The target is subunit F of the V-type ATP synthase from Candidatus Acidifodinimicrobium mancum. Its binding site combines hydrophobic strands and helices with charged residues and exposed backbone. The binder is a 79-residue minibinder with three helices.

Target sequence: MLGKEISVIGPEEFSMGFRVIGIEETFNYTGKEGAEKLREMIKSDRYGLIICHSDIRDWLPENEKLEVDRMDNPIVLFISPKEEEEDVYSMAKRILGVDIRNLDYGTNL

Starting binder sequence: SASFERALRIFLLVFLKILEKRARKEEEEGEEDEEKKKERKEMIKAAINSVKEMKPSAGSDDWKTIARNGLIELISYRQ

Computed backbone of the complex, before any changes:
């Protein structure tokens, strides 16, 4: 299915962490090489979602940062190790203003 | 258990980041309203419920399939 694959770019410990949610196309690059891989993947039109280690963004020229931030095919996300450690309640509140503490996602009552 | 808790957190992180990106675009275009906010809350509830349904099953592969399909469905849905 063209433009529907999900993928990850980053150091091995970052990329492999996403296999727990079934993302199999992982690419172990970072820095400048990660940015080059990202450009290649966008051009390929193979992916609907590309998850990138946040360090890769720093290696993009400003015009490319703006383009990537606004595109929706593929959707490109930059995720930091700090965000991976943030609890989901805090994240939902910070990002979308949604209080999910009422939703007992890990415990039944 | 520890593996499931990690999977849940990573799934929701990715899901929320996609919604954040869409919400920012809507805000920049002046199209944010109560119906869109309500829809995003319902999508978050649905995502959490889907992950909760993964937990009672035995195989870890069931989680991966459900989580991946949920993300594919989300990226295919355009507002």
């Amino acid at each position: 299915m063209l433009g529907k694959e999900i993928s990850v770019i980053g150091p091995e410990e970052f990329s492999m962490g996403f296999r727990v949610i079934g993302i199999e196309e992982t690419f172990n690059y970072t820095g400048k090489e990660g940015a080059e891989k990202l450009r290649e993947m966008i051009k390929s039109d193979r992916y609907g979602l590309i998850i990138c280690h946040s360090d890769i963004r720093d290696w993009l020229p400003e015009n490319e940062k703006l383009e990537v931030d606004r595109m929706d095919n593929p959707i490109v996300l930059f995720i930091s190790p700090k965000e991976e450690e943030e609890d989901v309640y805090s994240m939902a509140k910070r990002i979308l203003g949604v209080d999910i503490r009422n939703l007992d996602y890990g415990t039944n009552l | 258990s520890a593996s499931f808790e990690r999977a849940l957190r990573i799934f929701l992180l990715v899901f929320l980041k996609i919604l954040e990106k869409r919400a920012r675009k809507e805000e920049e275009e002046g199209e944010e309203d109560e119906e869109k906010k309500k829809e995003r809350k319902e999508m978050i509830k649905a995502a959490i419920n889907s992950v909760k349904e993964m937990k009672p099953s035995a195989g870890s592969d069931d989680w991966k399939t459900i989580a991946r399909n949920g993300l594919i469905e989300l990226i295919s849905y355009r507002q």

All structures and effects on binding described here are computed, not measured. Every mutation is in the binder, and each trial is made from, and compared with, the running best, initially the starting design.

## Trial 1: Ile18→Pro and Glu20→Asp

In helix 1, Ile18 rests against target Leu49, Ile75 and Leu77, and Glu20 against target Ile95. With Ile18→Pro and Glu20→Asp, predicted affinity worsens sharply. No reliable bound arrangement emerges, plausibly because proline disrupts the helix.

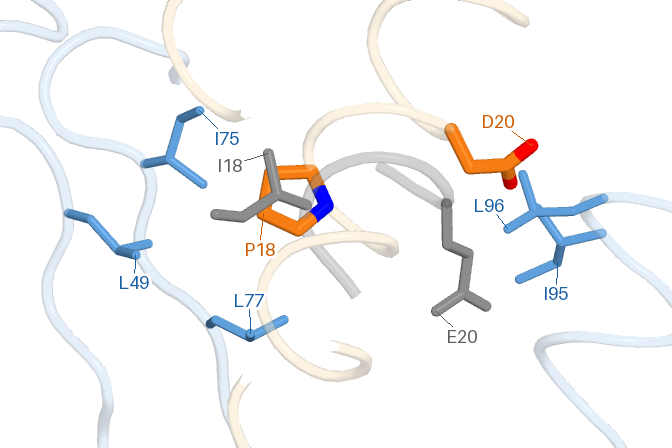
Ile18→Pro and Glu20→Asp near target Leu49, Ile75, Leu77 and Ile95, with old side chains gray, new ones orange and target residues blue. These views use one predicted model apiece and draw its polar contacts as dashes; the description keeps to bonds found in a majority of the models.

## Trial 2: Ile44→Trp and Ala67→Ser

Ile44 in helix 2 contacts target Leu96 and Val98, and Ala67 in helix 3 meets target Ile21. The prediction for Ile44→Trp with Ala67→Ser is a gain, and both are carried forward. Serine keeps its contact, while tryptophan also reaches target Ala92. Fuller coverage of this hydrophobic patch may help, though neither mutation is tested alone.

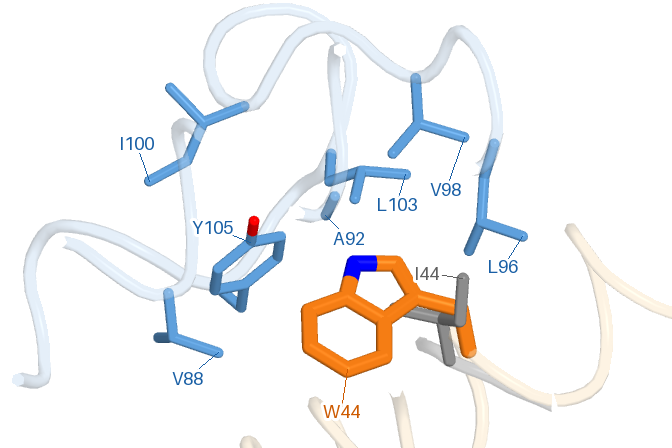
Ile44→Trp near target Ala92, Leu96 and Val98.

## Trial 3: Arg22→Phe and Val51→Leu

Arg22 in helix 1 grazes target Ile75, and Val51 in helix 2 contacts target Leu109. Should the binder carry Arg22→Phe and Val51→Leu, its affinity is expected to fall. Phenylalanine settles against target Ile75, but leucine loses its partner, and binder Leu16 leaves target Ile95. These losses may outweigh the new packing.

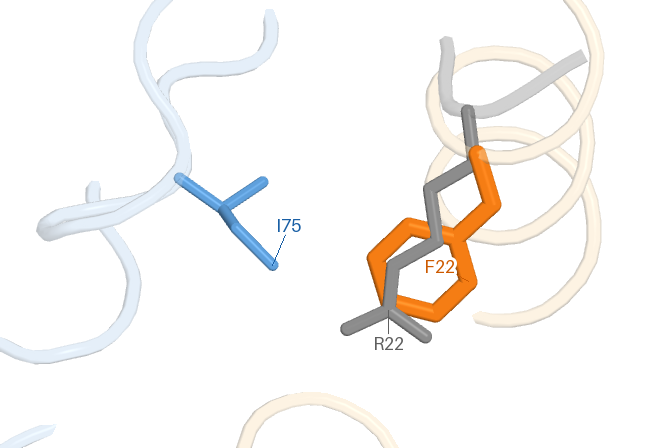
Arg22→Phe beside target Ile75.

## Trial 4: Leu13→Lys and Trp44→Phe

Leu13 in helix 1 lies against target Glu84 and Met91, while Trp44 covers target Ala92, Leu96 and Val98. With Leu13→Lys and Trp44→Phe, predicted affinity improves, and this becomes the running best. Lysine hydrogen-bonds to the backbone of target Glu83, Glu84 and Glu86 and contacts target Val88 and Met91. Phenylalanine exchanges target Val98 for Ile100. Lysine seems well suited here, offering an amine to backbone oxygens and a carbon chain to nonpolar neighbours, although its contribution is not isolated.

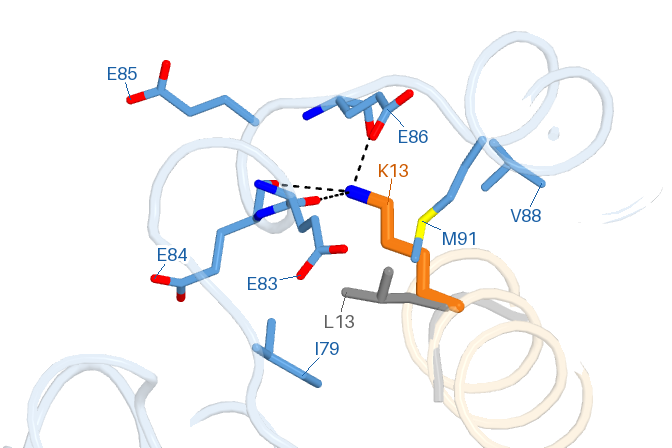
Leu13→Lys among target Glu83, Glu84, Glu86, Val88 and Met91.

## Trial 5: Arg6→Tyr and Ala7→Met

Early in helix 1, Arg6 brushes target Gly17 and Val20, and Ala7 sits against target Val20. The computed result for Arg6→Tyr with Ala7→Met is a large loss. Tyrosine meets target Phe18 and methionine target Ile21, while binder Lys13 loses its backbone bonds to target Glu83 and Glu84. The added bulk may displace the helix.

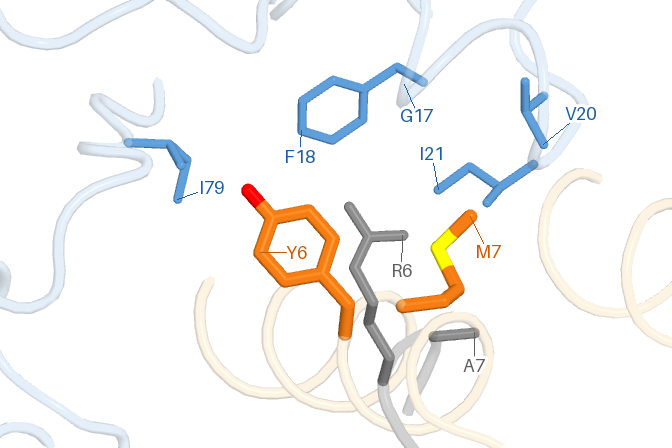
Arg6→Tyr and Ala7→Met near target Gly17, Phe18, Val20 and Ile21.

## Trial 6: Ala2→Pro and Trp63→Val

Ala2 in helix 1 has no lasting target contact, and Trp63 in helix 3 only skims target Val20 and Ile21. With Ala2→Pro and Trp63→Val, affinity is expected to hold steady, so the running best is kept. Valine still brushes target Val20, and proline probably does little harm so near the chain's start.

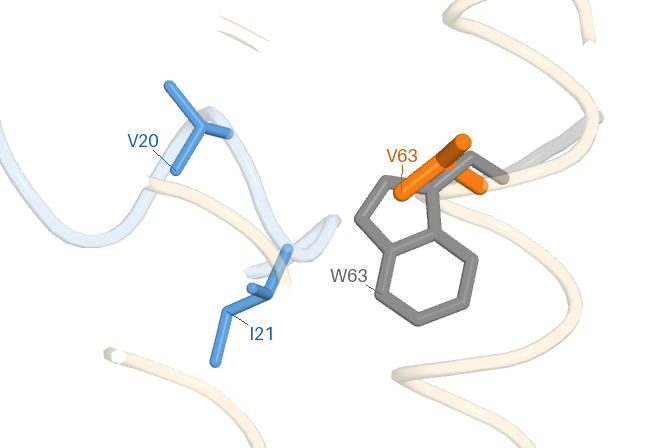
Trp63→Val near target Val20 and Ile21.

## Trial 7: Ile18→Leu and Lys55→Glu

Ile18 contacts target Leu49 and Leu77, and Lys55 in helix 2 hydrogen-bonds to target Thr107. With Ile18→Leu and Lys55→Glu, predicted affinity worsens. Leucine keeps both partners, but glutamate has none, and binder Lys21 rearranges its backbone bonds. Either the lost bond or leucine's different branching could be responsible.

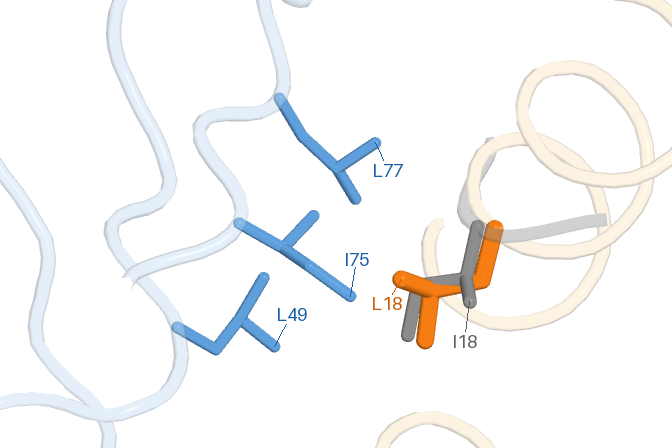
Ile18→Leu beside target Leu49, Ile75 and Leu77.

## Trial 8: Leu8→Ala and Lys45→Met

Leu8 in helix 1 touches target Leu109, and Lys45 in helix 2 touches target Leu103. The prediction for Leu8→Ala with Lys45→Met is essentially no change. Methionine preserves its contact, while the one alanine gives up appears dispensable.

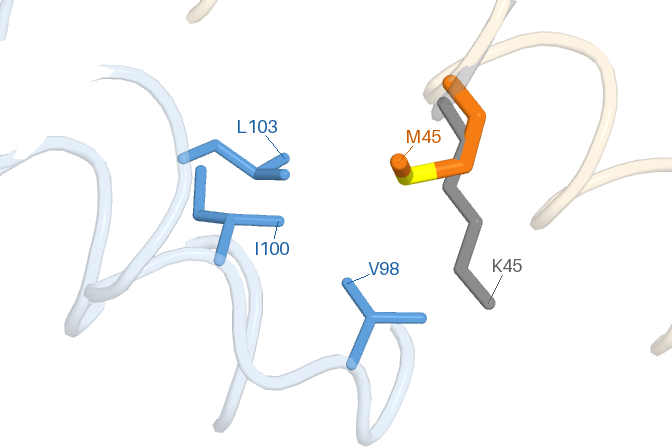
Lys45→Met near target Val98, Ile100 and Leu103.

## Trial 9: Ile10→Val and Asn69→Asp

Ile10 in helix 1 nestles against target Phe18 and Ile21, whereas Asn69 in helix 3 has no regular partner. Should the binder carry Ile10→Val and Asn69→Asp, modelled affinity stays level. Aspartate remains uninvolved. Valine keeps both contacts and adds target Val20, suggesting that a smaller branched side chain suffices.

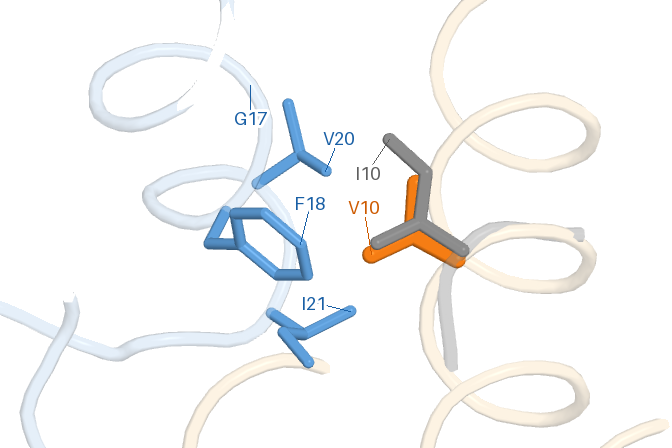
Ile10→Val against target Phe18, Val20 and Ile21.

## Trial 10: Phe11→His and Lys21→Met

In helix 1, Phe11 grazes target Ile21, while Lys21 hydrogen-bonds to the backbone of target Val68, Met71 and Val76 and contacts target Asp69 and Leu77. With Phe11→His and Lys21→Met, predicted affinity drops steeply. Histidine makes no lasting contact, and methionine merely rests against target Met71 and Asp72. Losing the amine that engages those backbone oxygens is a likely cause, though histidine may contribute.

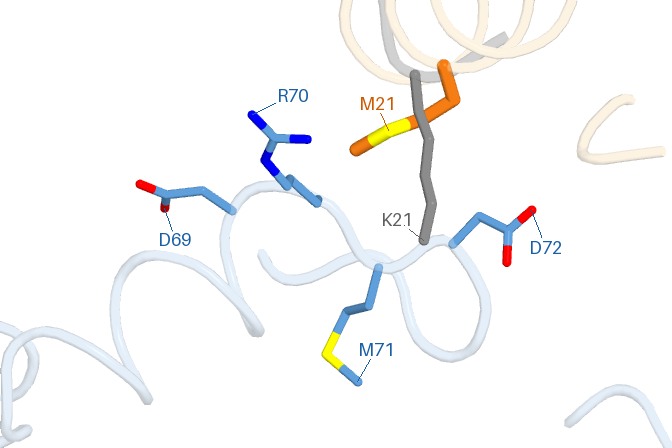
Lys21→Met near target Asp69, Met71 and Asp72, with the old binder overlaid on the new pose.

## Trial 11: Lys37→Glu and Thr65→Arg

Neither Lys37 in helix 2 nor Thr65 in helix 3 consistently touches the target. The computed result for Lys37→Glu with Thr65→Arg is little change. Both new residues stay out of contact, which probably explains why their charges are tolerated.

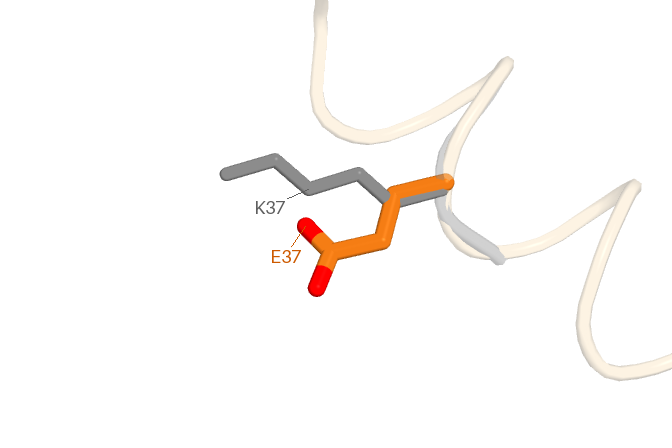
Lys37→Glu, with no target residue near enough to draw.

## Trial 12: Lys45→Met and Trp63→Val

Lys45 contacts target Leu103, and Trp63 skims target Val20 and Ile21. With Lys45→Met and Trp63→Val together, affinity is expected to hold steady. Methionine again meets target Leu103 and valine brushes target Val20, so neither the charge nor the large ring seems necessary.

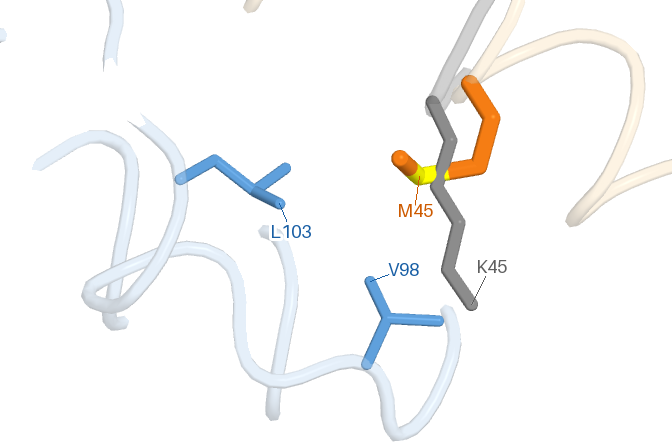
Lys45→Met near target Val98 and Leu103.

## Trial 13: Glu20→Lys and Arg22→Val

Glu20 forms a salt bridge with target Arg94 and touches target Ile95, though it also lies near the like-charged target Glu83. Arg22 grazes target Ile75. With Glu20→Lys and Arg22→Val, predicted affinity worsens greatly. Lysine places a positive charge beside target Arg94, and valine makes no lasting contact. Turning attraction into repulsion plausibly explains much of the loss.

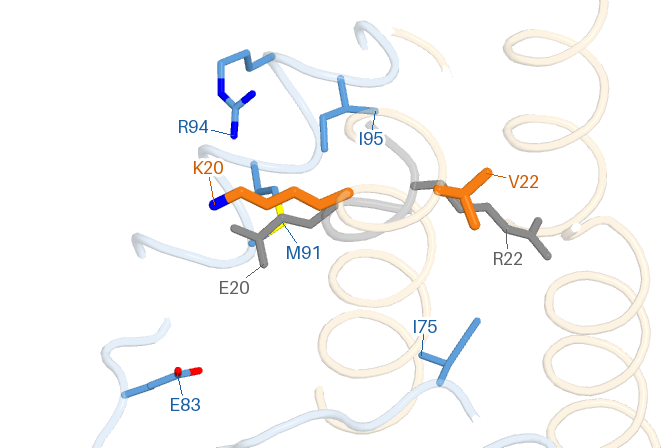
Glu20→Lys and Arg22→Val near target Ile75, Glu83, Arg94 and Ile95.

## Trial 14: Ile10→Phe and Ser76→Pro

Ile10 contacts target Phe18 and Ile21, while Ser76 in helix 3 has no regular partner. The prediction for Ile10→Phe with Ser76→Pro is a large loss. Phenylalanine trades target Ile21 for Gly17, and proline meets target Asp72 and Ile75, as binder Ile75 loses its contact with target Ile75. The ring may be too bulky, or proline may distort helix 3.

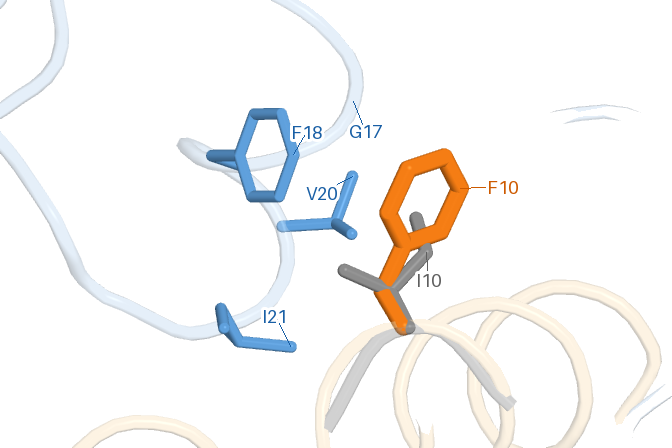
Ile10→Phe near target Gly17, Phe18 and Ile21.

## Trial 15: Lys45→Glu and Arg68→Met

Lys45 touches target Leu103, and Arg68 in helix 3 forms a salt bridge with target Glu5. Should the binder carry Lys45→Glu and Arg68→Met, modelled affinity stays about the same. Glutamate only brushes target Val98, while methionine lies against target Ile6, Gly22 and Ile23, perhaps compensating for the lost bridge.

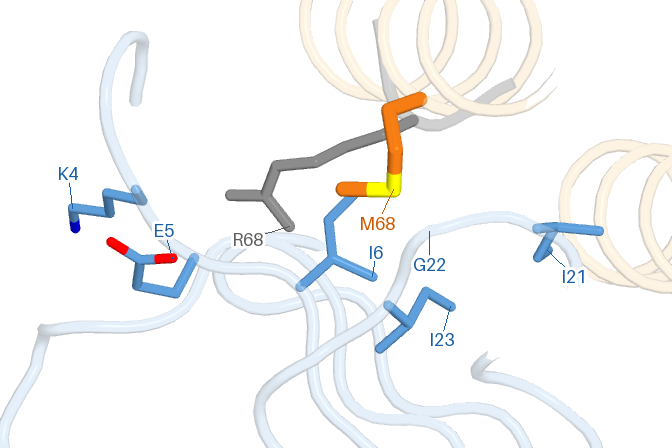
Arg68→Met near target Glu5, Ile6, Gly22 and Ile23.

## Trial 16: Arg9→Glu and Lys64→Ile

Arg9 in helix 1 contacts target Val88 and Leu109, and Lys64 in helix 3 lies along target Val20, Ile21 and Gly22. With Arg9→Glu and Lys64→Ile, predicted affinity declines. Both shorter side chains make only glancing contacts, and glutamate sits near the acidic target Glu86 and Asp87. Lost packing and charge repulsion may both contribute.

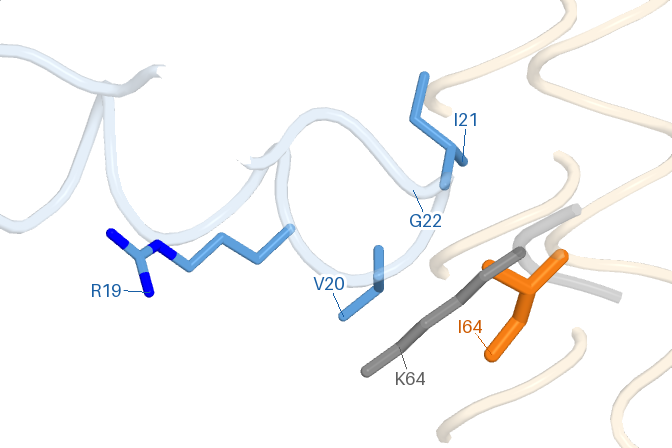
Lys64→Ile near target Val20, Ile21 and Gly22.

## Trial 17: Phe44→Leu and Trp63→Met

Phe44 covers target Ala92, Leu96 and Ile100, and Trp63 skims target Val20 and Ile21. The computed result for Phe44→Leu with Trp63→Met is no clear change. Leucine retains only target Leu96 and methionine brushes target Val20, suggesting that position 44 does not require an aromatic ring.

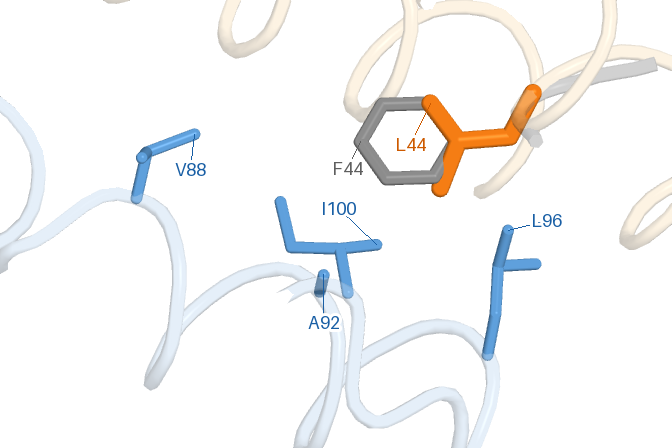
Phe44→Leu near target Ala92, Leu96 and Ile100.

## Trial 18: Arg6→Asn and Ile18→Pro

Arg6 brushes target Gly17 and Val20, and Ile18 rests against target Leu49 and Leu77. With Arg6→Asn and Ile18→Pro, affinity is expected to fall sharply. As in trial 1, the binder finds no convincing placement. The shared proline, which cannot donate a helical hydrogen bond, is the likeliest cause.

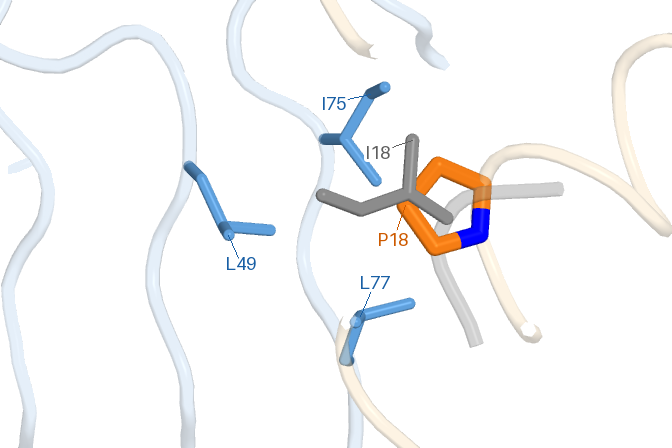
Ile18→Pro beside target Leu49, Ile75 and Leu77.

## Trial 19: Ser50→Thr and Ala58→Gly

Ser50 in helix 2 and Ala58 in the following loop make no lasting target contact. With Ser50→Thr and Ala58→Gly, predicted affinity is maintained. Neither replacement engages the target, and new salt bridges from binder Glu28 and Glu29 to target Arg70 bring no evident benefit.

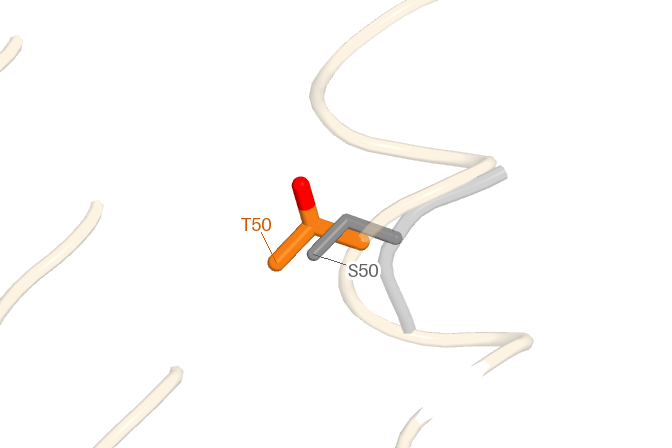
Ser50→Thr, with no target residue close enough to show.

## The final design and what the target favors

The best design overall comes from trial 4 and differs from the start by Leu13→Lys, Ile44→Phe and Ala67→Ser. It is predicted to bind far better than the starting design, with a confidently modelled interface.

Final binder sequence: SASFERALRIFLKVFLKILEKRARKEEEEGEEDEEKKKERKEMFKAAINSVKEMKPSAGSDDWKTISRNGLIELISYRQ

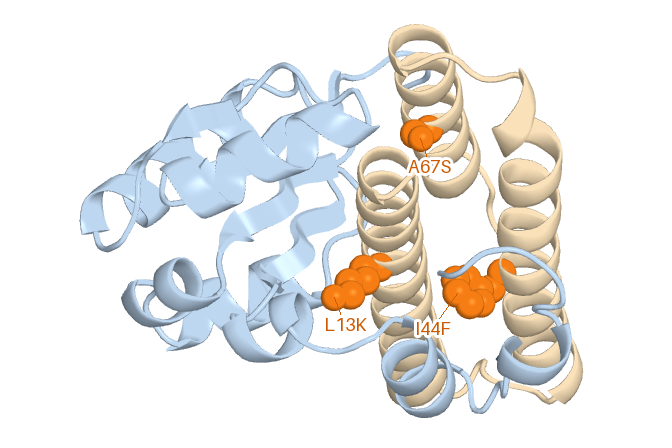
The final complex, with the target pale blue, the binder pale orange and side chains that differ from the start as orange spheres.

The predictions favor an unbroken helix 1 carrying most of the interface. Its hydrophobic positions 10, 14, 16 and 18 cover target Phe18, Ile21, Leu49, Ile51, Leu77 and the helix around Met91, with isoleucine or valine suiting position 10. Lysines at 13 and 21 bond to exposed target backbone, while Lys17 and Glu20 pair with target Glu83 and Arg94, respectively. Support comes from a hydrophobic residue at 44 against target Leu96, long side chains at 9 and 64, and Lys55 at target Thr107. Binder positions 45, 63 and 68 tolerate varied chemistry.

Because mutations come in pairs, individual causes remain inferences. With that caution, the predictions argue against proline within the contacting helices, added bulk at binder positions 6, 7 and 10, loss of the amine at 21, positive charge at 20 and negative charge at 9.